Researcher: The target is the UPF0102 protein SLNWT_1632 from Streptomyces.

Target sequence: MTTHYSTPHAPGAARRASAANRWPTGTARRHLGSYGEDLAAQYLKESGMTILERNWRSGRTGEIDIIARDGDALVICEVKTRSAHGFQHPMAAVTPAKAQRLRQLTELWLHGNGGPPPGGVRIDLIGVCVGRNLAPVIEHAKGAA

Starting binder: MSIEEKIEELYKKSGGKSILSAAIYLFLTLSNDEDRRKIFEFLYKYKDDPEVKEFLEEFKEIL

This is the structural model for those sequences.
Amino acid sequence: MTTHYSTPHAPGAARRASAANRWPTGTARRHLGSYGEDLAAQYLKESGMTILERNWRSGRTGEIDIIARDGDALVICEVKTRSAHGFQHPMAAVTPAKAQRLRQLTELWLHGNGGPPPGGVRIDLIGVCVGRNLAPVIEHAKGAA
Amino acid sequence: MSIEEKIEELYKKSGGKSILSAAIYLFLTLSNDEDRRKIFEFLYKYKDDPEVKEFLEEFKEIL
Repeated sequence: MTTHYSTPHAPGAARRASAANRWPTGTARRHLGSYGEDLAAQYLKESGMTILERNWRSGRTGEIDIIARDGDALVICEVKTRSAHGFQHPMAAVTPAKAQRLRQLTELWLHGNGGPPPGGVRIDLIGVCVGRNLAPVIEHAKGAA
Repeated sequence: MSIEEKIEELYKKSGGKSILSAAIYLFLTLSNDEDRRKIFEFLYKYKDDPEVKEFLEEFKEIL
């Protein structure tokens, strides 16, 4: 009878694989989010849009991730960087509460920036999916709210 | 393509804003530990940066 030398489990190897597949926290999450926003901005430029603002804040009301111009339209972009390892829908919709906050922020921005543009205002969601392939996957939901 | 070349490609794809962010992105998308170790070694060159140091501490168990 032949005796196996190796164990049926390799705690160190399993821990390393599990750690590598975990959704990051702290600094890594911030850098992943920042990278996702940078990719979204590049995607929007390549789509023919002009970036007007990044991470625009108004007091305690909140922040808009990206404000862009698409021809005559103003585009308010919410960027979500998310793990491909989750079982949730690939891109979550903009919640009614978030949409309302974005509209409030947009009115504040417009007040300081010449009012509503001729092409109107639209809210887009850009999903940046991480963890499946070397190339990032971008999903762009125009008019998501 | 070397790991450093992959990081540089991702850095450029994102508009050249943060080499650390590109490196972290690549680290999280790779499926093999050898390439992850190479990214760790690349980032070690920047260990004086507090954010790099924090990342290296978070994932030191792999290496």

Modeller: All structures and binding outcomes here are computer predictions, not measurements.

Researcher: What do E61Y and I62D do in the binder?

Modeller: They are predicted to be neutral, so the starting design remains the running best. Binder position 62, in helix 4, trades packing against target Ala19 for a salt bridge with target Arg22, perhaps an even exchange. Neither residue at binder position 61 engages the target steadily.

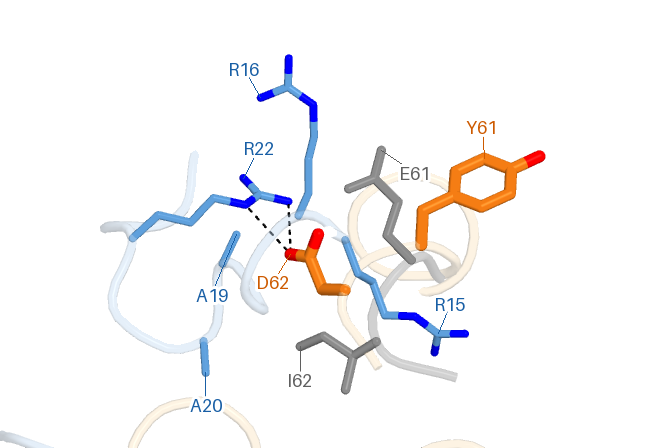
I62D and E61Y near target Ala19 and Arg22, with old side chains gray, new ones orange and target residues blue. The close-ups each come from a single predicted structure, whose polar contacts are dashed; a bond that most other predictions lack is treated as absent in the text.

Researcher: And L28E, in helix 2?

Modeller: The modelled interface improves, and this becomes the running best. The binder's Leu28 lay against target Pro24 and Leu32, whereas glutamate keeps only Leu32. The pose shifts, costing helix 4 hydrogen bonds to target Thr27 and His31, but binder Lys6 and Leu10 reach target Leu134, and Lys13 hydrogen-bonds to its backbone. The benefit may come from this repositioning.

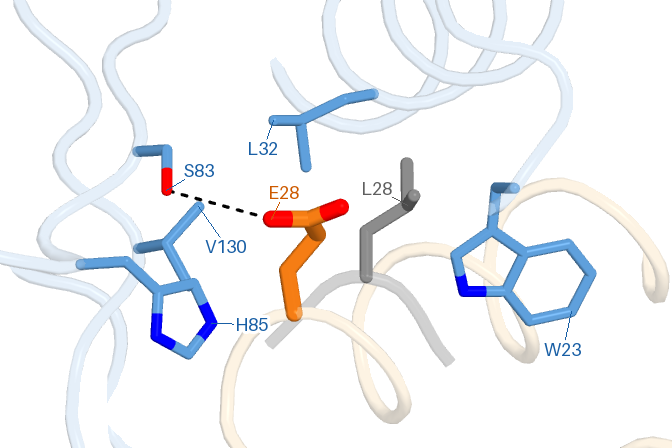
L28E near target Trp23 and Leu32, with the old binder laid onto the new pose.

Researcher: What about E9D with K60A?

Modeller: The predicted effect is strongly negative. Binder Glu9 grazed target Leu134, the shorter aspartate has no steady contact, and position 60 has none either way. Binder Lys13 loses target Leu39 and its hydrogen bond to Leu134, suggesting a disturbed helix 1, though the contacts hardly explain so large a drop.

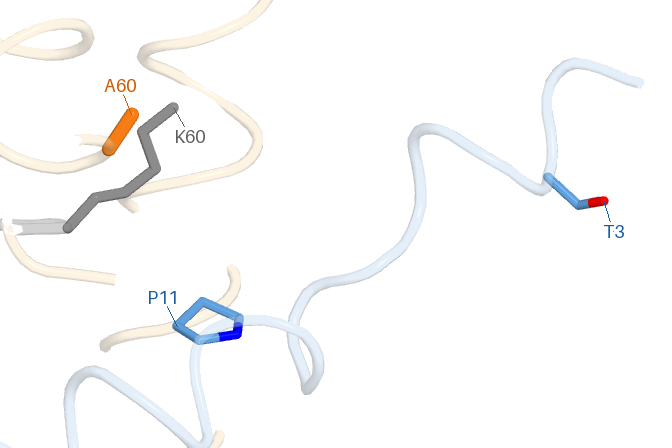
K60A with target Thr3 and Pro11.

Researcher: How does the variant with A22I and E41L fare?

Modeller: It is predicted to be highly deleterious, with no reliable binding arrangement. Binder Ala22, in helix 2, only brushed target Tyr35, and Glu41 had no stable target contact. Isoleucine may be too bulky there, but either substitution could be responsible.

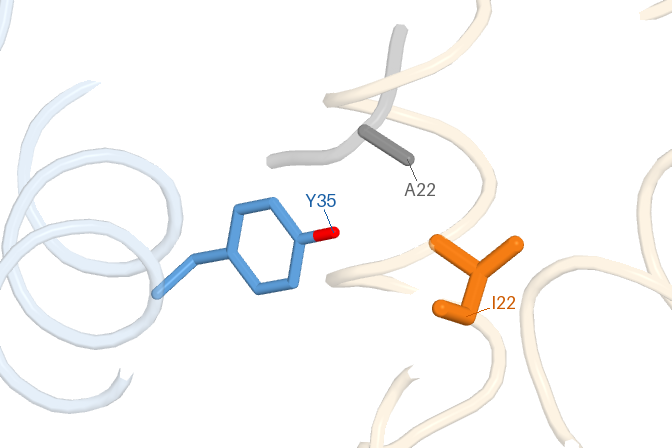
A22I beside target Tyr35.

Researcher: And Y25V together with F55Y?

Modeller: The modelled interface deteriorates sharply. Binder Tyr25 spanned target Leu32, Tyr35, Val130 and Pro136 and hydrogen-bonded to the Gly131 backbone. In a shifted pose, valine touches only target His31, Leu32 and Tyr35, while binder position 55 exchanges target Trp23 for Ala28. Losing the large ring's reach to the target's strands is a plausible cause, though it is not isolated.

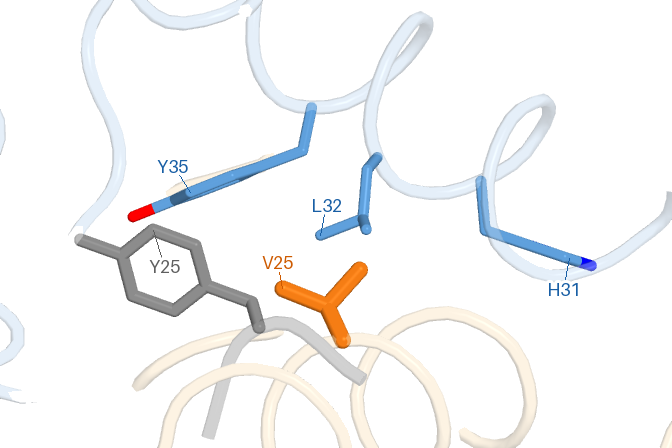
Y25V with target His31, Leu32 and Tyr35, the old binder laid onto the new pose.

Researcher: What happens with G15A and K17L, in the loop after helix 1?

Modeller: The pair has a large negative predicted effect, leaving the binder's placement uncertain. Binder Gly15 skimmed target Gln42, and Lys17 rested on target Asp38. Alanine could restrict a turn that needs glycine, and leucine removes a positive charge beside an acid.

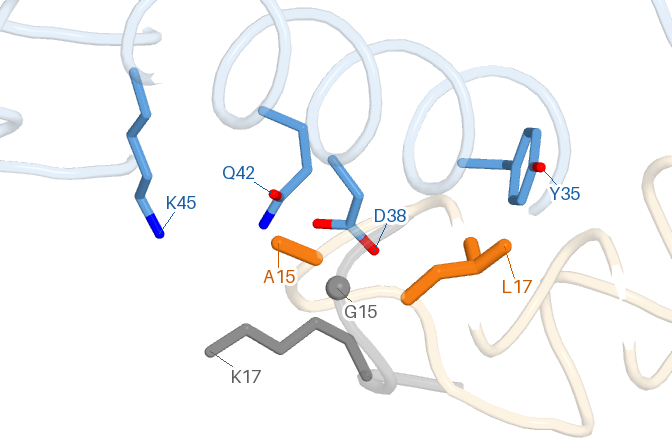
K17L and G15A near target Asp38 and Gln42, with the variant laid onto the earlier pose.

Researcher: What of R37E and F59M?

Modeller: They are predicted to be beneficial, and both enter the running best. Binder Arg37 had no steady contact, and glutamate just reaches target Ala19. Binder Met59 keeps the phenylalanine's packing on target Pro24 but gives up Ala19. Binder Glu28 gains a hydrogen bond to target Trp23, although Lys13 loses its bond to target Leu134. Reversing the charge may suit this arginine-rich stretch of the target.

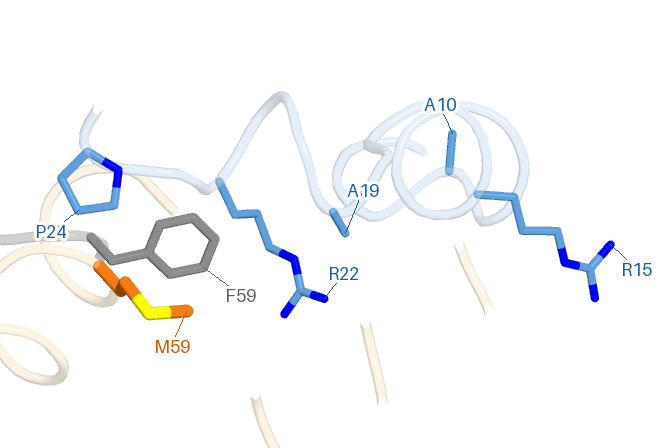
F59M near target Ala19, Arg22 and Pro24.

Researcher: And S21G with D49N?

Modeller: The modelled interface improves, making this the running best. Binder Ser21 hydrogen-bonded to target His31 and lay against it and Tyr35, while glycine scarcely meets either. Binder loop position 49 has no steady contact before or after. Binder Glu51 now packs against target His31 and Phe55 against target Ala28, so removing the side chain may let helix 4 settle closer.

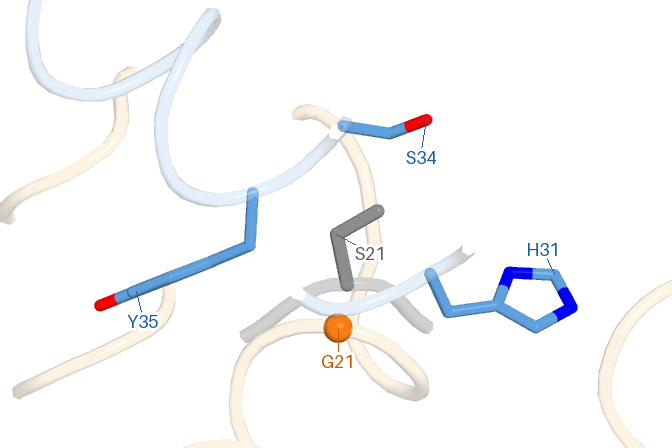
S21G beside target His31 and Tyr35.

Researcher: How about L10I and K60R?

Modeller: Their predicted effect is severely negative, and no dependable pose emerges. Binder Leu10, in helix 1, sat against target Leu134 and Pro136, with a backbone hydrogen bond to target Tyr35. Binder Lys60 had no steady contact. Isoleucine branches nearer the backbone and may fit poorly, although the arginine cannot be excluded.

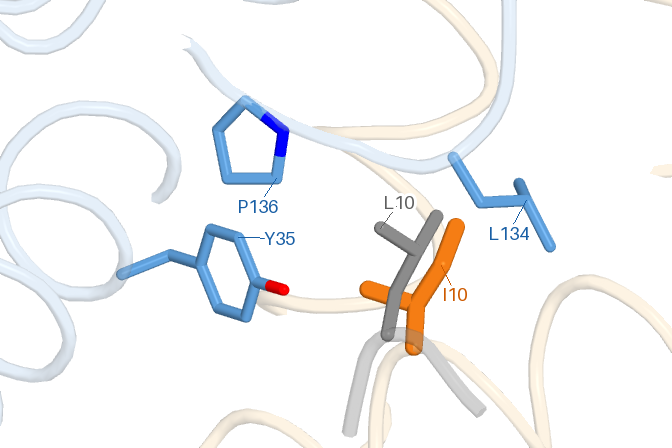
L10I among target Tyr35, Leu134 and Pro136.

Researcher: What do K6F and I24V give?

Modeller: A positive predicted effect, and both are carried into the running best. Binder Phe6 lies on target Leu134 as lysine did, offering a more hydrophobic partner. Binder Val24 retains target Trp23, Ala28 and His31 and adds Leu32. Binder Tyr25 gains a hydrogen bond to the target's Leu134 backbone, and binder Thr29 meets Val130 and Leu134. The smaller valine may allow closer seating, but the credit cannot be divided.

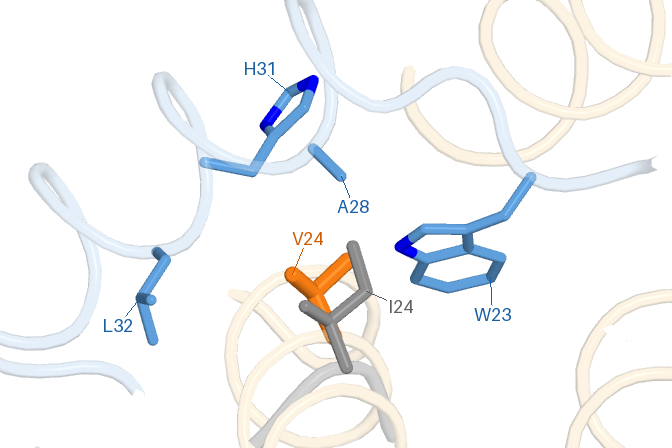
I24V with target Trp23, Ala28, His31 and Leu32.

Researcher: And A22I combined with D33S?

Modeller: The modelled interface deteriorates greatly, with no trustworthy pose. Binder Ala22 lightly touched target Tyr35, as binder Asp33 did target Ser18 and Ala19. A22I has now accompanied this result with different partners, which suggests that position 22 needs to stay small.

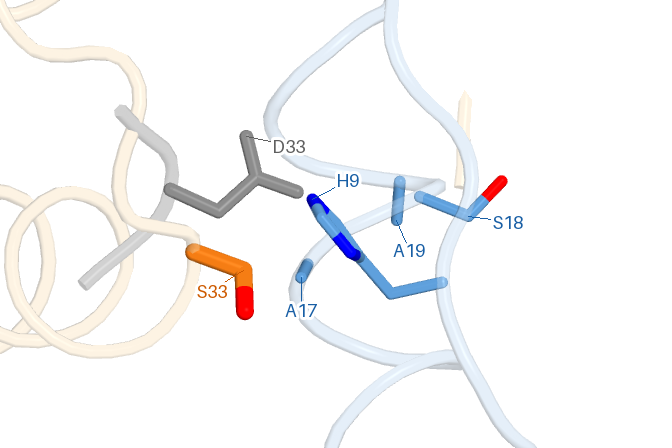
D33S near target Ser18 and Ala19.

Researcher: What about S14I and L43N?

Modeller: This variant is predicted to be strongly deleterious, and its docking is unresolved. Binder Ser14 nestled against target Tyr35, Asp38 and Leu39, where isoleucine may not fit. Binder Leu43 only grazed target Trp23, but a polar replacement could unsettle the binder's own helix packing.

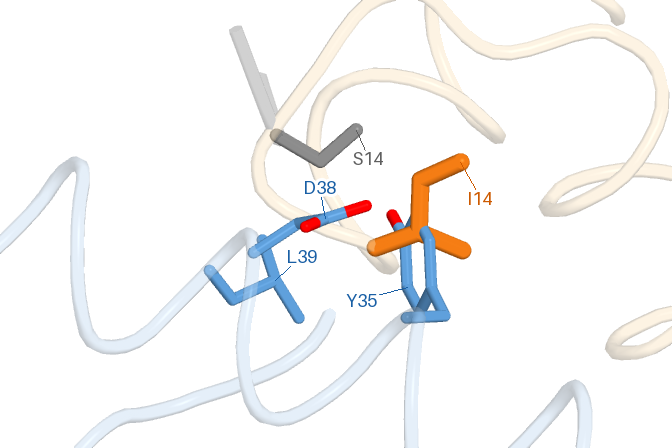
S14I by target Tyr35, Asp38 and Leu39, with the variant laid onto the earlier pose.

Researcher: And L10V with K47L?

Modeller: The predicted effect is large and negative. Binder Val10 packs against target Tyr35 but loses leucine's backbone hydrogen bond to it and the contact with target Pro136. Binder position 47 has no steady contact in either form. The pose moves, pulling binder Lys13 off target Leu39 and Pro136, and Ser14 off target Tyr35. New contacts elsewhere apparently do not compensate.

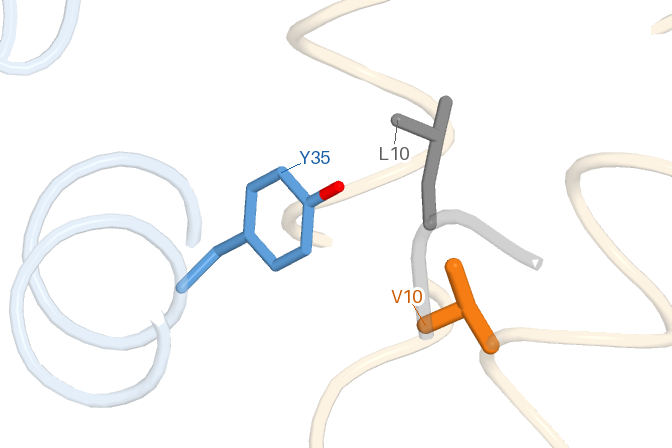
L10V beside target Tyr35, with the old binder laid onto the new pose.

Researcher: How do L10Y and L30Y fare?

Modeller: The modelled interface deteriorates drastically, and the binder finds no convincing position. Binder Leu10 engaged target Tyr35 and Pro136, while Leu30 just brushed target Leu134. Isoleucine, valine and tyrosine at position 10 all accompany large predicted losses, so leucine's particular shape probably matters, though each came with another substitution.

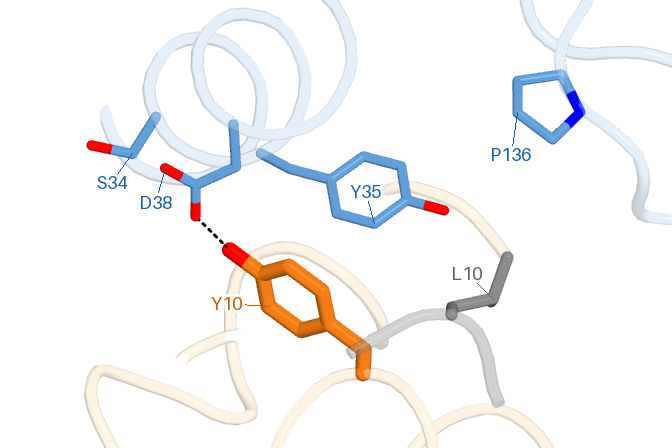
L10Y near target Tyr35 and Pro136.

Researcher: What about K17R and D33M?

Modeller: They are predicted to be deleterious. Binder Arg17 keeps lysine's contact with target Asp38 and adds a salt bridge, but approaches the like-charged target Arg54. Binder Met33 packs against target Ala20, where aspartate only skimmed Ser18 and Ala19. Binder Glu37 and Phe40 both lose target Arg22. Repulsion or those losses may outweigh the new bridge.

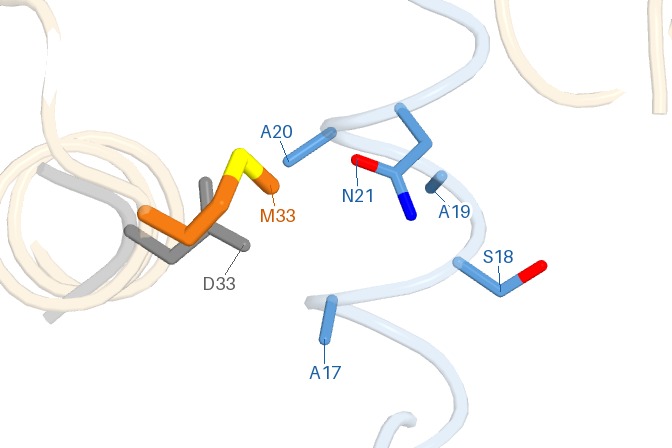
D33M near target Ser18, Ala19 and Ala20.

Researcher: And F27Y with E51K?

Modeller: The predicted effect is heavily negative. Binder Tyr27 keeps target Trp23 but loses phenylalanine's contact with Ala19, and binder Lys51 lets go of target His31. The pose shifts, separating binder Glu37 and Phe40 from target Arg22. An added hydroxyl in a packed site, or positive charge near a basic surface, could be responsible.

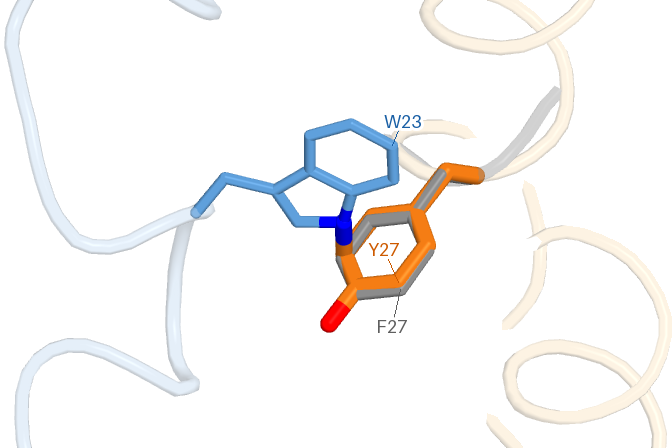
F27Y beside target Trp23, with the old binder laid onto the new pose.

Researcher: Which design is best overall?

Modeller: The one carrying K6F, S21G, I24V, L28E, R37E, D49N and F59M. Its modelled interface is confident and far better than the starting one.

Final binder: MSIEEFIEELYKKSGGKSILGAAVYLFETLSNDEDREKIFEFLYKYKDNPEVKEFLEEMKEIL

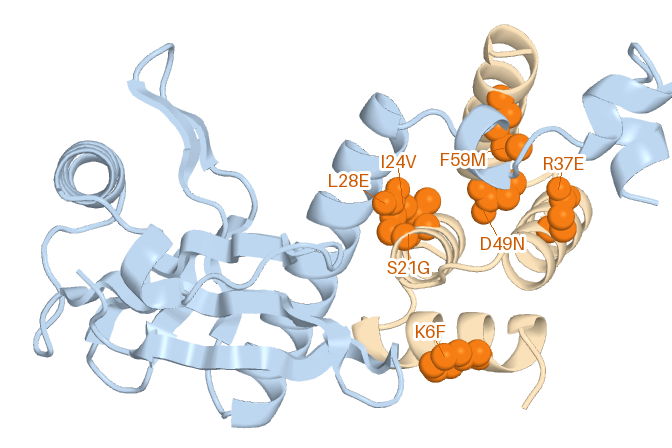
The final complex, with the target pale blue, the binder pale orange and side chains that differ from the start as orange spheres.

Researcher: What does this target want from a binder?

Modeller: The predictions favor hydrophobic cover for the target's Val130, Leu134 and Pro136, supplied by binder Phe6, Leu10, Tyr25 and Thr29. Leucine at 10 and a large ring at 25 look especially worth keeping. Against the target helix bearing His31 and Tyr35, they favor small binder residues: Ser14, Gly21, Ala22 and Val24.

Around target Ala19, Arg22, Trp23 and Pro24, the predictions favor packing from binder Phe27, Phe40, Phe55 and Met59, with Glu28 hydrogen-bonding to target Trp23 and Glu37 pairing with target Arg22. Binder Lys17 suits target Asp38, and binder Glu51 rests on target His31.

They disfavor bulk at binder positions 14 and 22, reshaping the Gly15 loop, and changes that cost the contacts with target Arg22. A new salt bridge alone does not ensure a predicted gain. Since most substitutions came in pairs, these individual preferences remain inferences.